# An antibody Fv on the helical face of a DUF1657 protein

The binder covers a helical surface of a DUF1657 domain-containing protein, where small alanine, glycine and serine residues lie among leucines and longer polar or charged side chains. All structures and effects described here come from computation rather than experiment.

Target sequence: MTVQSDLKKALASAQSALGSYSTFAESTQDQSAKQMFQQMAQDMQRHIDQLNSRLSYIEKNNPLNQQ

Starting antibody: VH: QVQLVQSGAEVKKPGSSVKVSCKASGGSIIDDIISWVRQAPGQGLEWMGWIIPYVGNTNYAQKFQGRVIITADESSNTAYMELNSLKSEDTAVYYCAKMANYIIDGDSPTTVWALDIWGQGTMVTVSS VL: DIVLTQTPLSLPVSLGDQASISCRSSQSLLNSNGNTFFHWYLQKPGQSPKLLIYKVSNRFSGVPDRFSGSGSGTDFTLKISRVEAEDLGVYFCSQNRQPLRTTFGAGTKLELK

In silico complex, binder last:
Amino acid sequence: MTVQSDLKKALASAQSALGSYSTFAESTQDQSAKQMFQQMAQDMQRHIDQLNSRLSYIEKNNPLNQQ
Amino acid sequence: QVQLVQSGAEVKKPGSSVKVSCKASGGSIIDDIISWVRQAPGQGLEWMGWIIPYVGNTNYAQKFQGRVIITADESSNTAYMELNSLKSEDTAVYYCAKMANYIIDGDSPTTVWALDIWGQGTMVTVSS
Amino acid sequence: DIVLTQTPLSLPVSLGDQASISCRSSQSLLNSNGNTFFHWYLQKPGQSPKLLIYKVSNRFSGVPDRFSGSGSGTDFTLKISRVEAEDLGVYFCSQNRQPLRTTFGAGTKLELK
């Protein structure tokens, strides 16, 4: 497993979790649970931003991507 | 750059199903979120759903829940959208599109949630 | 779901005109982290849509600088400083306030008088 492969998998997992929390926030009628899912989605967006930042750095500096 | 090439036009009868393919080239489909959007003649764009192929997770617009199945096959580098129980109102051009993970803005990546690469579209006509 | 209302639905122009297209959202698109996931697409006749402007005001790769986007909250505008023949087509706004849940405006057709 390369670091790039690990980061891609982590990104996909984070995107999946974000999608779920966003859907649950829309569908849930309980206001405290809705707020919890909204907050969890915000946390996951922050994780995705961090993963994207690291992936873009690795992709820019990968010799195979610099042709 | 990733390119998305879709299967050809289809003519279907009401009550049948259609399965449209979306083959990626210039990159691996497993790296991207693939969305499906349709456009009825003379109408606007309507989001149908997406797949995250790396984990196989899907999400569908409520209007299509229960009728649409989105899948992806890494070995053929192809995503699919199947729409069941077709009605004349399903006559449309069907697009697959890639959602950008990020776009470089200056020297920094930014998450955008935009559809940056689109397939050429597949016309599906539903008539008796 | 969040509704996007575009005005006008049809915008007849002469080449060289300035054009302005509005999109209004039923809810604020400002996320708690300061992002506004609002985009413009152009669909030229006989073609698939193409990303034009992302996150309100950022031109996508290859988009000429005569295109500019602006706005915040619920009100957004796309401007074309001098319309060229290649700019004709239908402009759609879109939003992803819920990041993976997309809705589109009904479209604005930019066409010759």

HC and LC denote the binder's heavy and light chains, and numbering runs sequentially along each chain. Every mutant is compared with the parent, the best design up to that point.

## The heavy-chain loops

Is HC I52→L likely to hurt the interaction with the target?

Yes, it is predicted to hurt. In CDR-H2, isoleucine rests against target A12, Q15 and S16, whereas leucine reaches only Q15 and S16. Both are hydrophobic and equal in size, so isoleucine's branch near the backbone probably fits this spot better. The parent keeps I52.

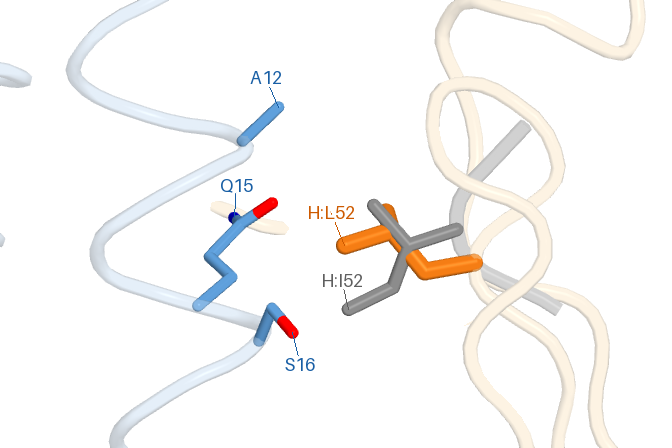
HC I52→L beside target A12, Q15 and S16, with the old side chain gray, the new one orange and target residues blue. In every panel, a dashed line is a polar contact in that particular model; the text goes by what most predictions agree on, which may be fewer bonds.

With HC D107→S, does the binder become less sticky toward the target?

No, it is modelled as about equally sticky. This CDR-H3 residue only grazes target K60, whether aspartate or serine. The negative charge forms no salt bridge there and seems to contribute little. D107 stays.

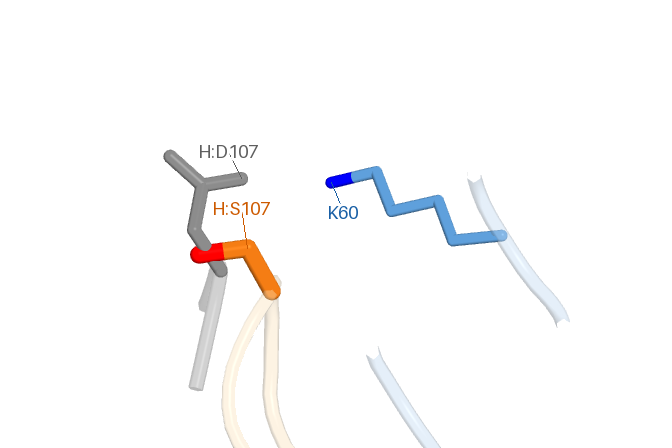
HC D107→S near target K60.

Would HC D31→L make the binder better?

Probably not; predicted binding looks unchanged. In CDR-H1, aspartate forms a salt bridge with target K8, while leucine lies against both K8 and K9. Elsewhere, HC N57 gains a hydrogen bond to target S20 and HC Y54 leaves K8, among other shifts. Packing along the lysines' hydrocarbon stems may offset the lost charge pair. The substitution is not kept.

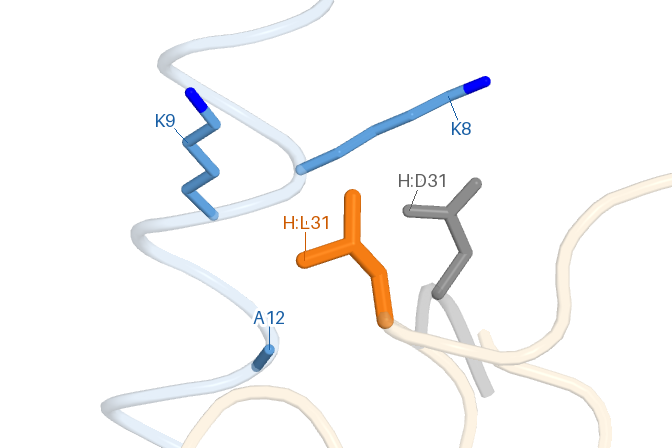
HC D31→L with target K8, K9 and A12, the old binder overlaid on the new pose.

## CDR-H3 and CDR-H2 across the helical face

Is HC W113→N likely to weaken the interaction?

No, it should actually help, according to the prediction. The CDR-H3 tryptophan touches target L18, Q45 and I48 and hydrogen-bonds to Q45, while asparagine makes no lasting contact. However, HC Y102 now reaches target L55, and HC I104 meets S56 and E59, although HC N59 loses its hydrogen bond to T23 and some other packing goes. The smaller residue may let the loop settle differently. This mutant becomes the parent.

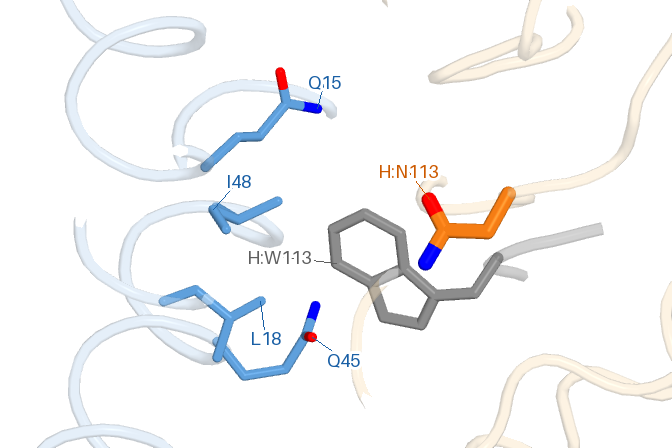
HC W113→N with target Q15, L18, Q45 and I48.

Does HC I52→N make the binder less sticky?

Yes, it is predicted to be far less sticky. The mutant cannot be placed on the target with confidence, so its contacts are unknown. A polar amide is plausibly a poor replacement for isoleucine's hydrophobic fit against target A12, Q15 and S16. I52 remains.

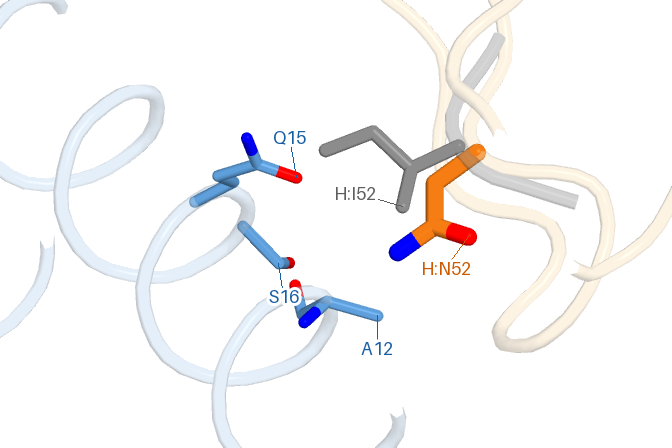
HC I52→N near target A12, Q15 and S16, the mutant overlaid on the parent's pose.

Would HC V55→Q improve the binder?

Probably not; it looks far worse in the prediction. The CDR-H2 valine brushes target A12, S13 and S16. Glutamine presses against S13 and hydrogen-bonds to it, but HC D31 loses its salt bridge, HC I52 leaves target Q15 and HC Y54 leaves A12. The longer side chain seems to dislodge its neighbors, a cost that new CDR-H3 contacts do not repay. V55 stays.

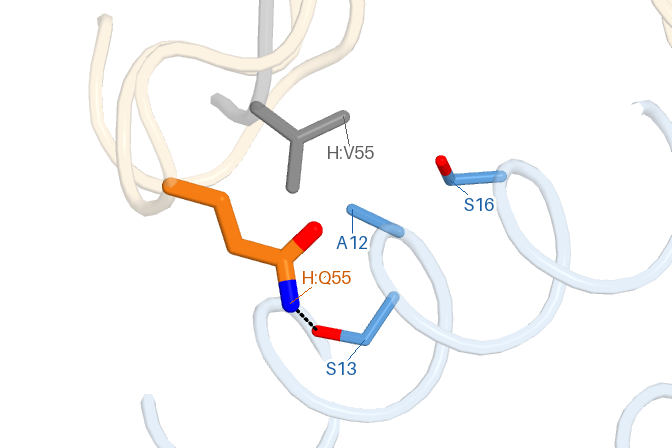
HC V55→Q with target A12, S13 and S16.

## CDR-L1 and the heavy-chain contacts

Is LC N35→S likely to hurt the interaction?

No, it is expected to help. Asparagine in CDR-L1 sits at the edge of contact with target D49, and the shorter serine has no stable partner on the target. These contacts do not explain the gain. The substitution joins HC W113→N in the parent.

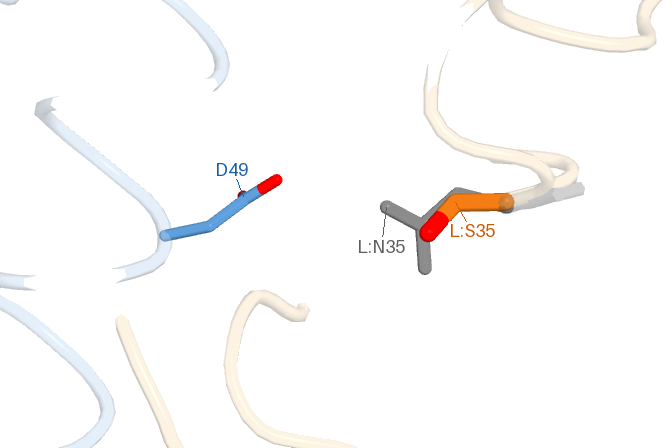
LC N35→S near target D49.

With HC I52→A, does the binder lose stickiness?

Yes, the modelled loss is large. Alanine only skims target A12 and S16 and misses Q15. Neighbors find new contacts, but HC Y54 leaves target A12 and the salt bridge from HC D31 to K8 breaks. Together with the leucine and asparagine mutants, this suggests that the position needs isoleucine's size, shape and hydrophobicity. The parent is unchanged.

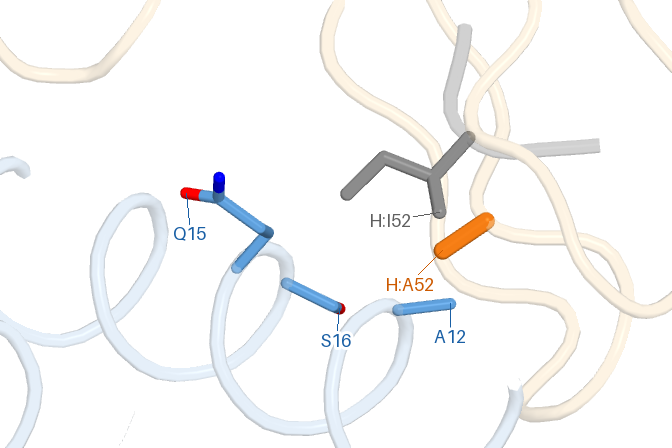
HC I52→A with target A12, Q15 and S16.

Would HC Y102→N make the binder better?

Probably not; predicted binding is far worse. The CDR-H3 tyrosine lies across target N52, L55, S56 and E59 and hydrogen-bonds to E59. With asparagine, no reliable pose emerges. A short amide presumably cannot cover the same stretch of helix, so Y102 is retained.

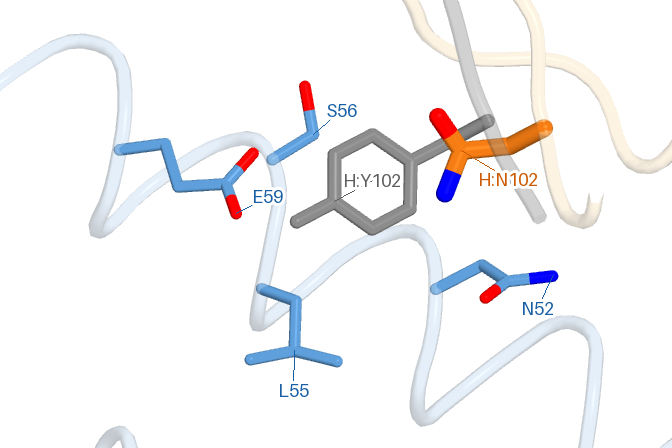
HC Y102→N with target N52, L55, S56 and E59.

## The lysine pair and the L18 patch

Is HC D31→Y likely to harm the interaction?

No, it should help, by the prediction. Tyrosine trades the salt bridge to target K8 for packing on K8 and K9. HC V55 also settles against target S16 and LC P99 against S22, while LC F37 leaves Q45. Leucine touched the same lysines without benefit in an earlier parent, so a broad, flat ring may suit their stems better. This mutant is the new parent.

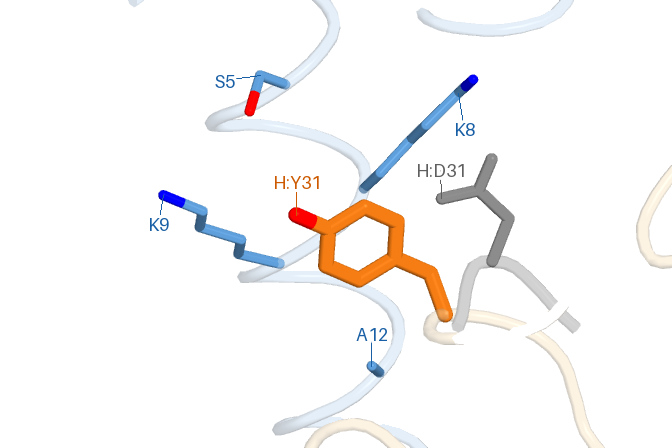
HC D31→Y with target S5, K8, K9 and A12.

Does the reversal HC N113→W leave the binder less sticky?

No, it is computed to be about as sticky. Asparagine scarcely reaches target Q15. Tryptophan hydrogen-bonds to it and again covers L18, Q45 and I48, while LC P99 loses target S22. Asparagine's earlier advantage thus seems to depend on the rest of the design, and in neither parent do tryptophan's extra contacts pay off. N113 stays.

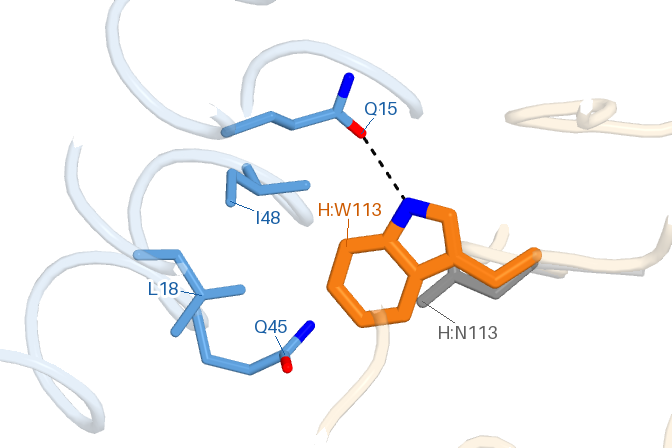
HC N113→W with target Q15, L18, Q45 and I48.

Would HC Y54→L be an improvement?

Probably not; it looks worse in the model. In CDR-H2, leucine touches target K9 and A12 just as tyrosine does, but neighboring HC V55 loses its hold on S16. A branched side chain in place of a flat ring may unsettle the loop. Y54 is kept.

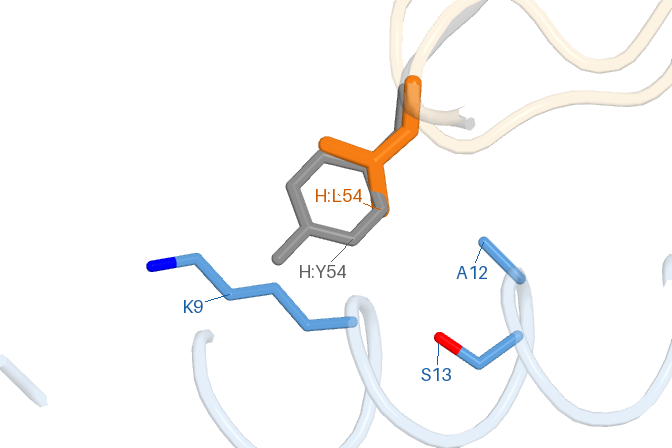
HC Y54→L with target K9, A12 and S13.

## Around the rim of the site

Is LC Q98→K likely to hurt the interaction?

No, the predicted interaction stays about the same. This CDR-L3 residue exchanges a hydrogen bond to target E26 for a salt bridge with it. Water competes strongly for charged groups, which may explain why the pairing adds nothing evident. The parent keeps Q98.

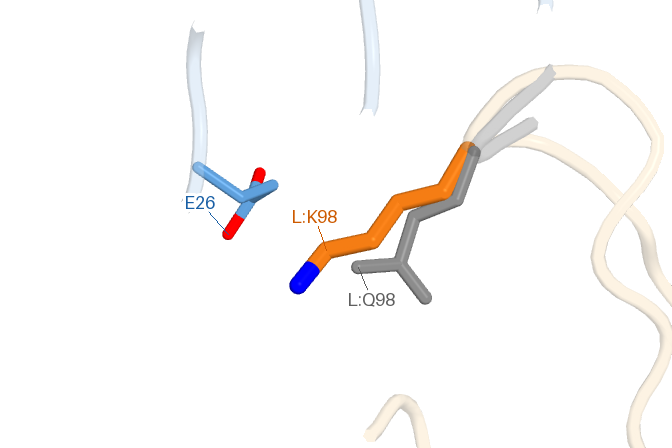
LC Q98→K with target E26.

With HC W50→S, does the binder become less sticky?

No, modelled stickiness is similar. The CDR-H2 tryptophan covers target G19, while serine makes no consistent contact. HC N59 loses its hydrogen bond to target T23, HC N57 packs against S16, and LC Q98 replaces LC P99 at target S22. The large ring appears dispensable, but with no gain, W50 stays.

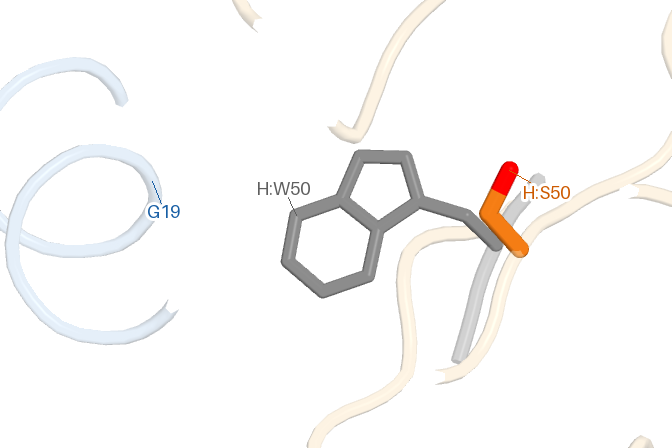
HC W50→S near target G19.

Would HC Y54→H make the binder better?

Probably not; it looks unchanged in the prediction. Histidine does not maintain tyrosine's contacts with target K9 and A12, yet it is tolerated, whereas leucine kept them and did worse. Contacts alone cannot explain this; perhaps a flat ring matters for the loop's shape. Y54 remains.

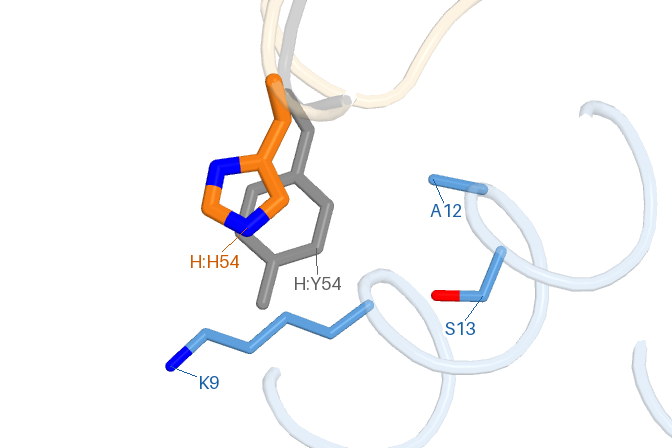
HC Y54→H with target K9, A12 and S13.

Is HC Y31→F likely to weaken the interaction?

No, predicted binding holds about level. Phenylalanine preserves the packing on target K8 and K9 and also reaches A12. This suggests that the ring matters more than tyrosine's hydroxyl. The parent keeps Y31.

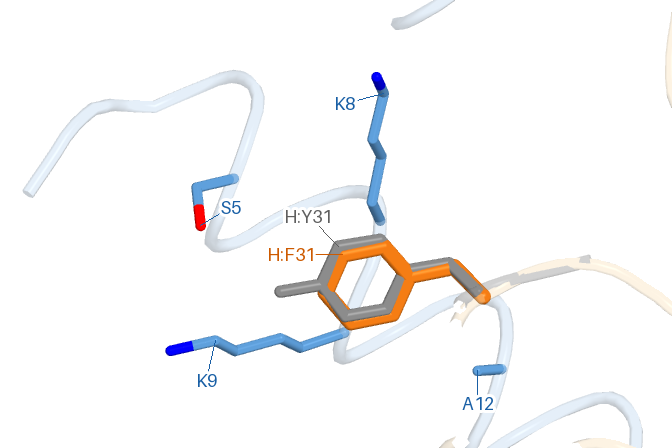
HC Y31→F with target S5, K8, K9 and A12.

Does HC I104→T make the binder less sticky?

No, it is expected to be about equally sticky. In CDR-H3, threonine retains isoleucine's contacts with target S56 and E59 but gives up K60, and LC P99 leaves target S22. This edge apparently accepts a smaller, more polar branched residue. I104 stays.

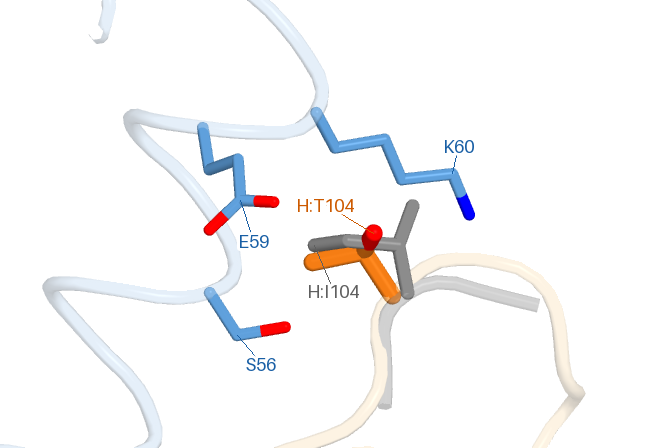
HC I104→T with target S56, E59 and K60.

## What this surface asks of a binder

The best design carries HC W113→N, LC N35→S and HC D31→Y. It is predicted to bind far better than the starting antibody, with a confidently modelled interface.

Final antibody: VH: QVQLVQSGAEVKKPGSSVKVSCKASGGSIIYDIISWVRQAPGQGLEWMGWIIPYVGNTNYAQKFQGRVIITADESSNTAYMELNSLKSEDTAVYYCAKMANYIIDGDSPTTVNALDIWGQGTMVTVSS VL: DIVLTQTPLSLPVSLGDQASISCRSSQSLLNSNGSTFFHWYLQKPGQSPKLLIYKVSNRFSGVPDRFSGSGSGTDFTLKISRVEAEDLGVYFCSQNRQPLRTTFGAGTKLELK

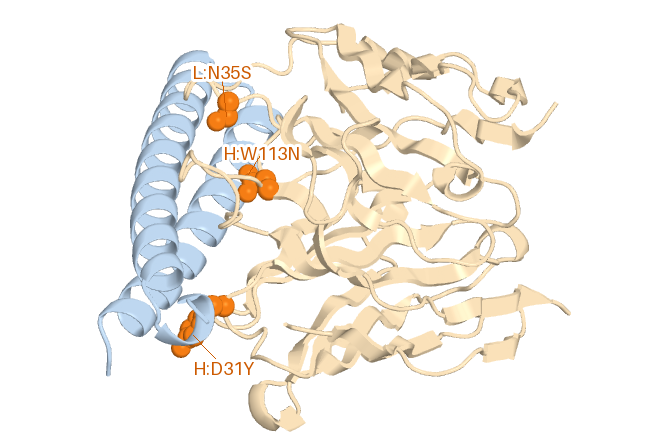
The final complex, with the target pale blue, the binder pale orange and side chains that differ from the start as orange spheres.

The predictions favor keeping HC I52 against target A12, Q15 and S16, and HC Y102 along target N52, L55, S56 and E59. They also favor an aromatic ring at HC 31 over target K8 and K9, tyrosine or histidine at HC 54, compact valine at HC 55 and serine at LC 35. Hydrogen bonds from HC N57, N101 and T111 complete the modelled interface, though these positions are untested.

HC 50, 104 and 107 and LC 98 tolerate the alternatives tried, and HC 113 needs no bulky ring. The predictions argue against leucine, asparagine or alanine at HC 52, asparagine at HC 102, leucine at HC 54 and glutamine at HC 55. On this surface they tend to reward a close fit over an added salt bridge or hydrogen bond.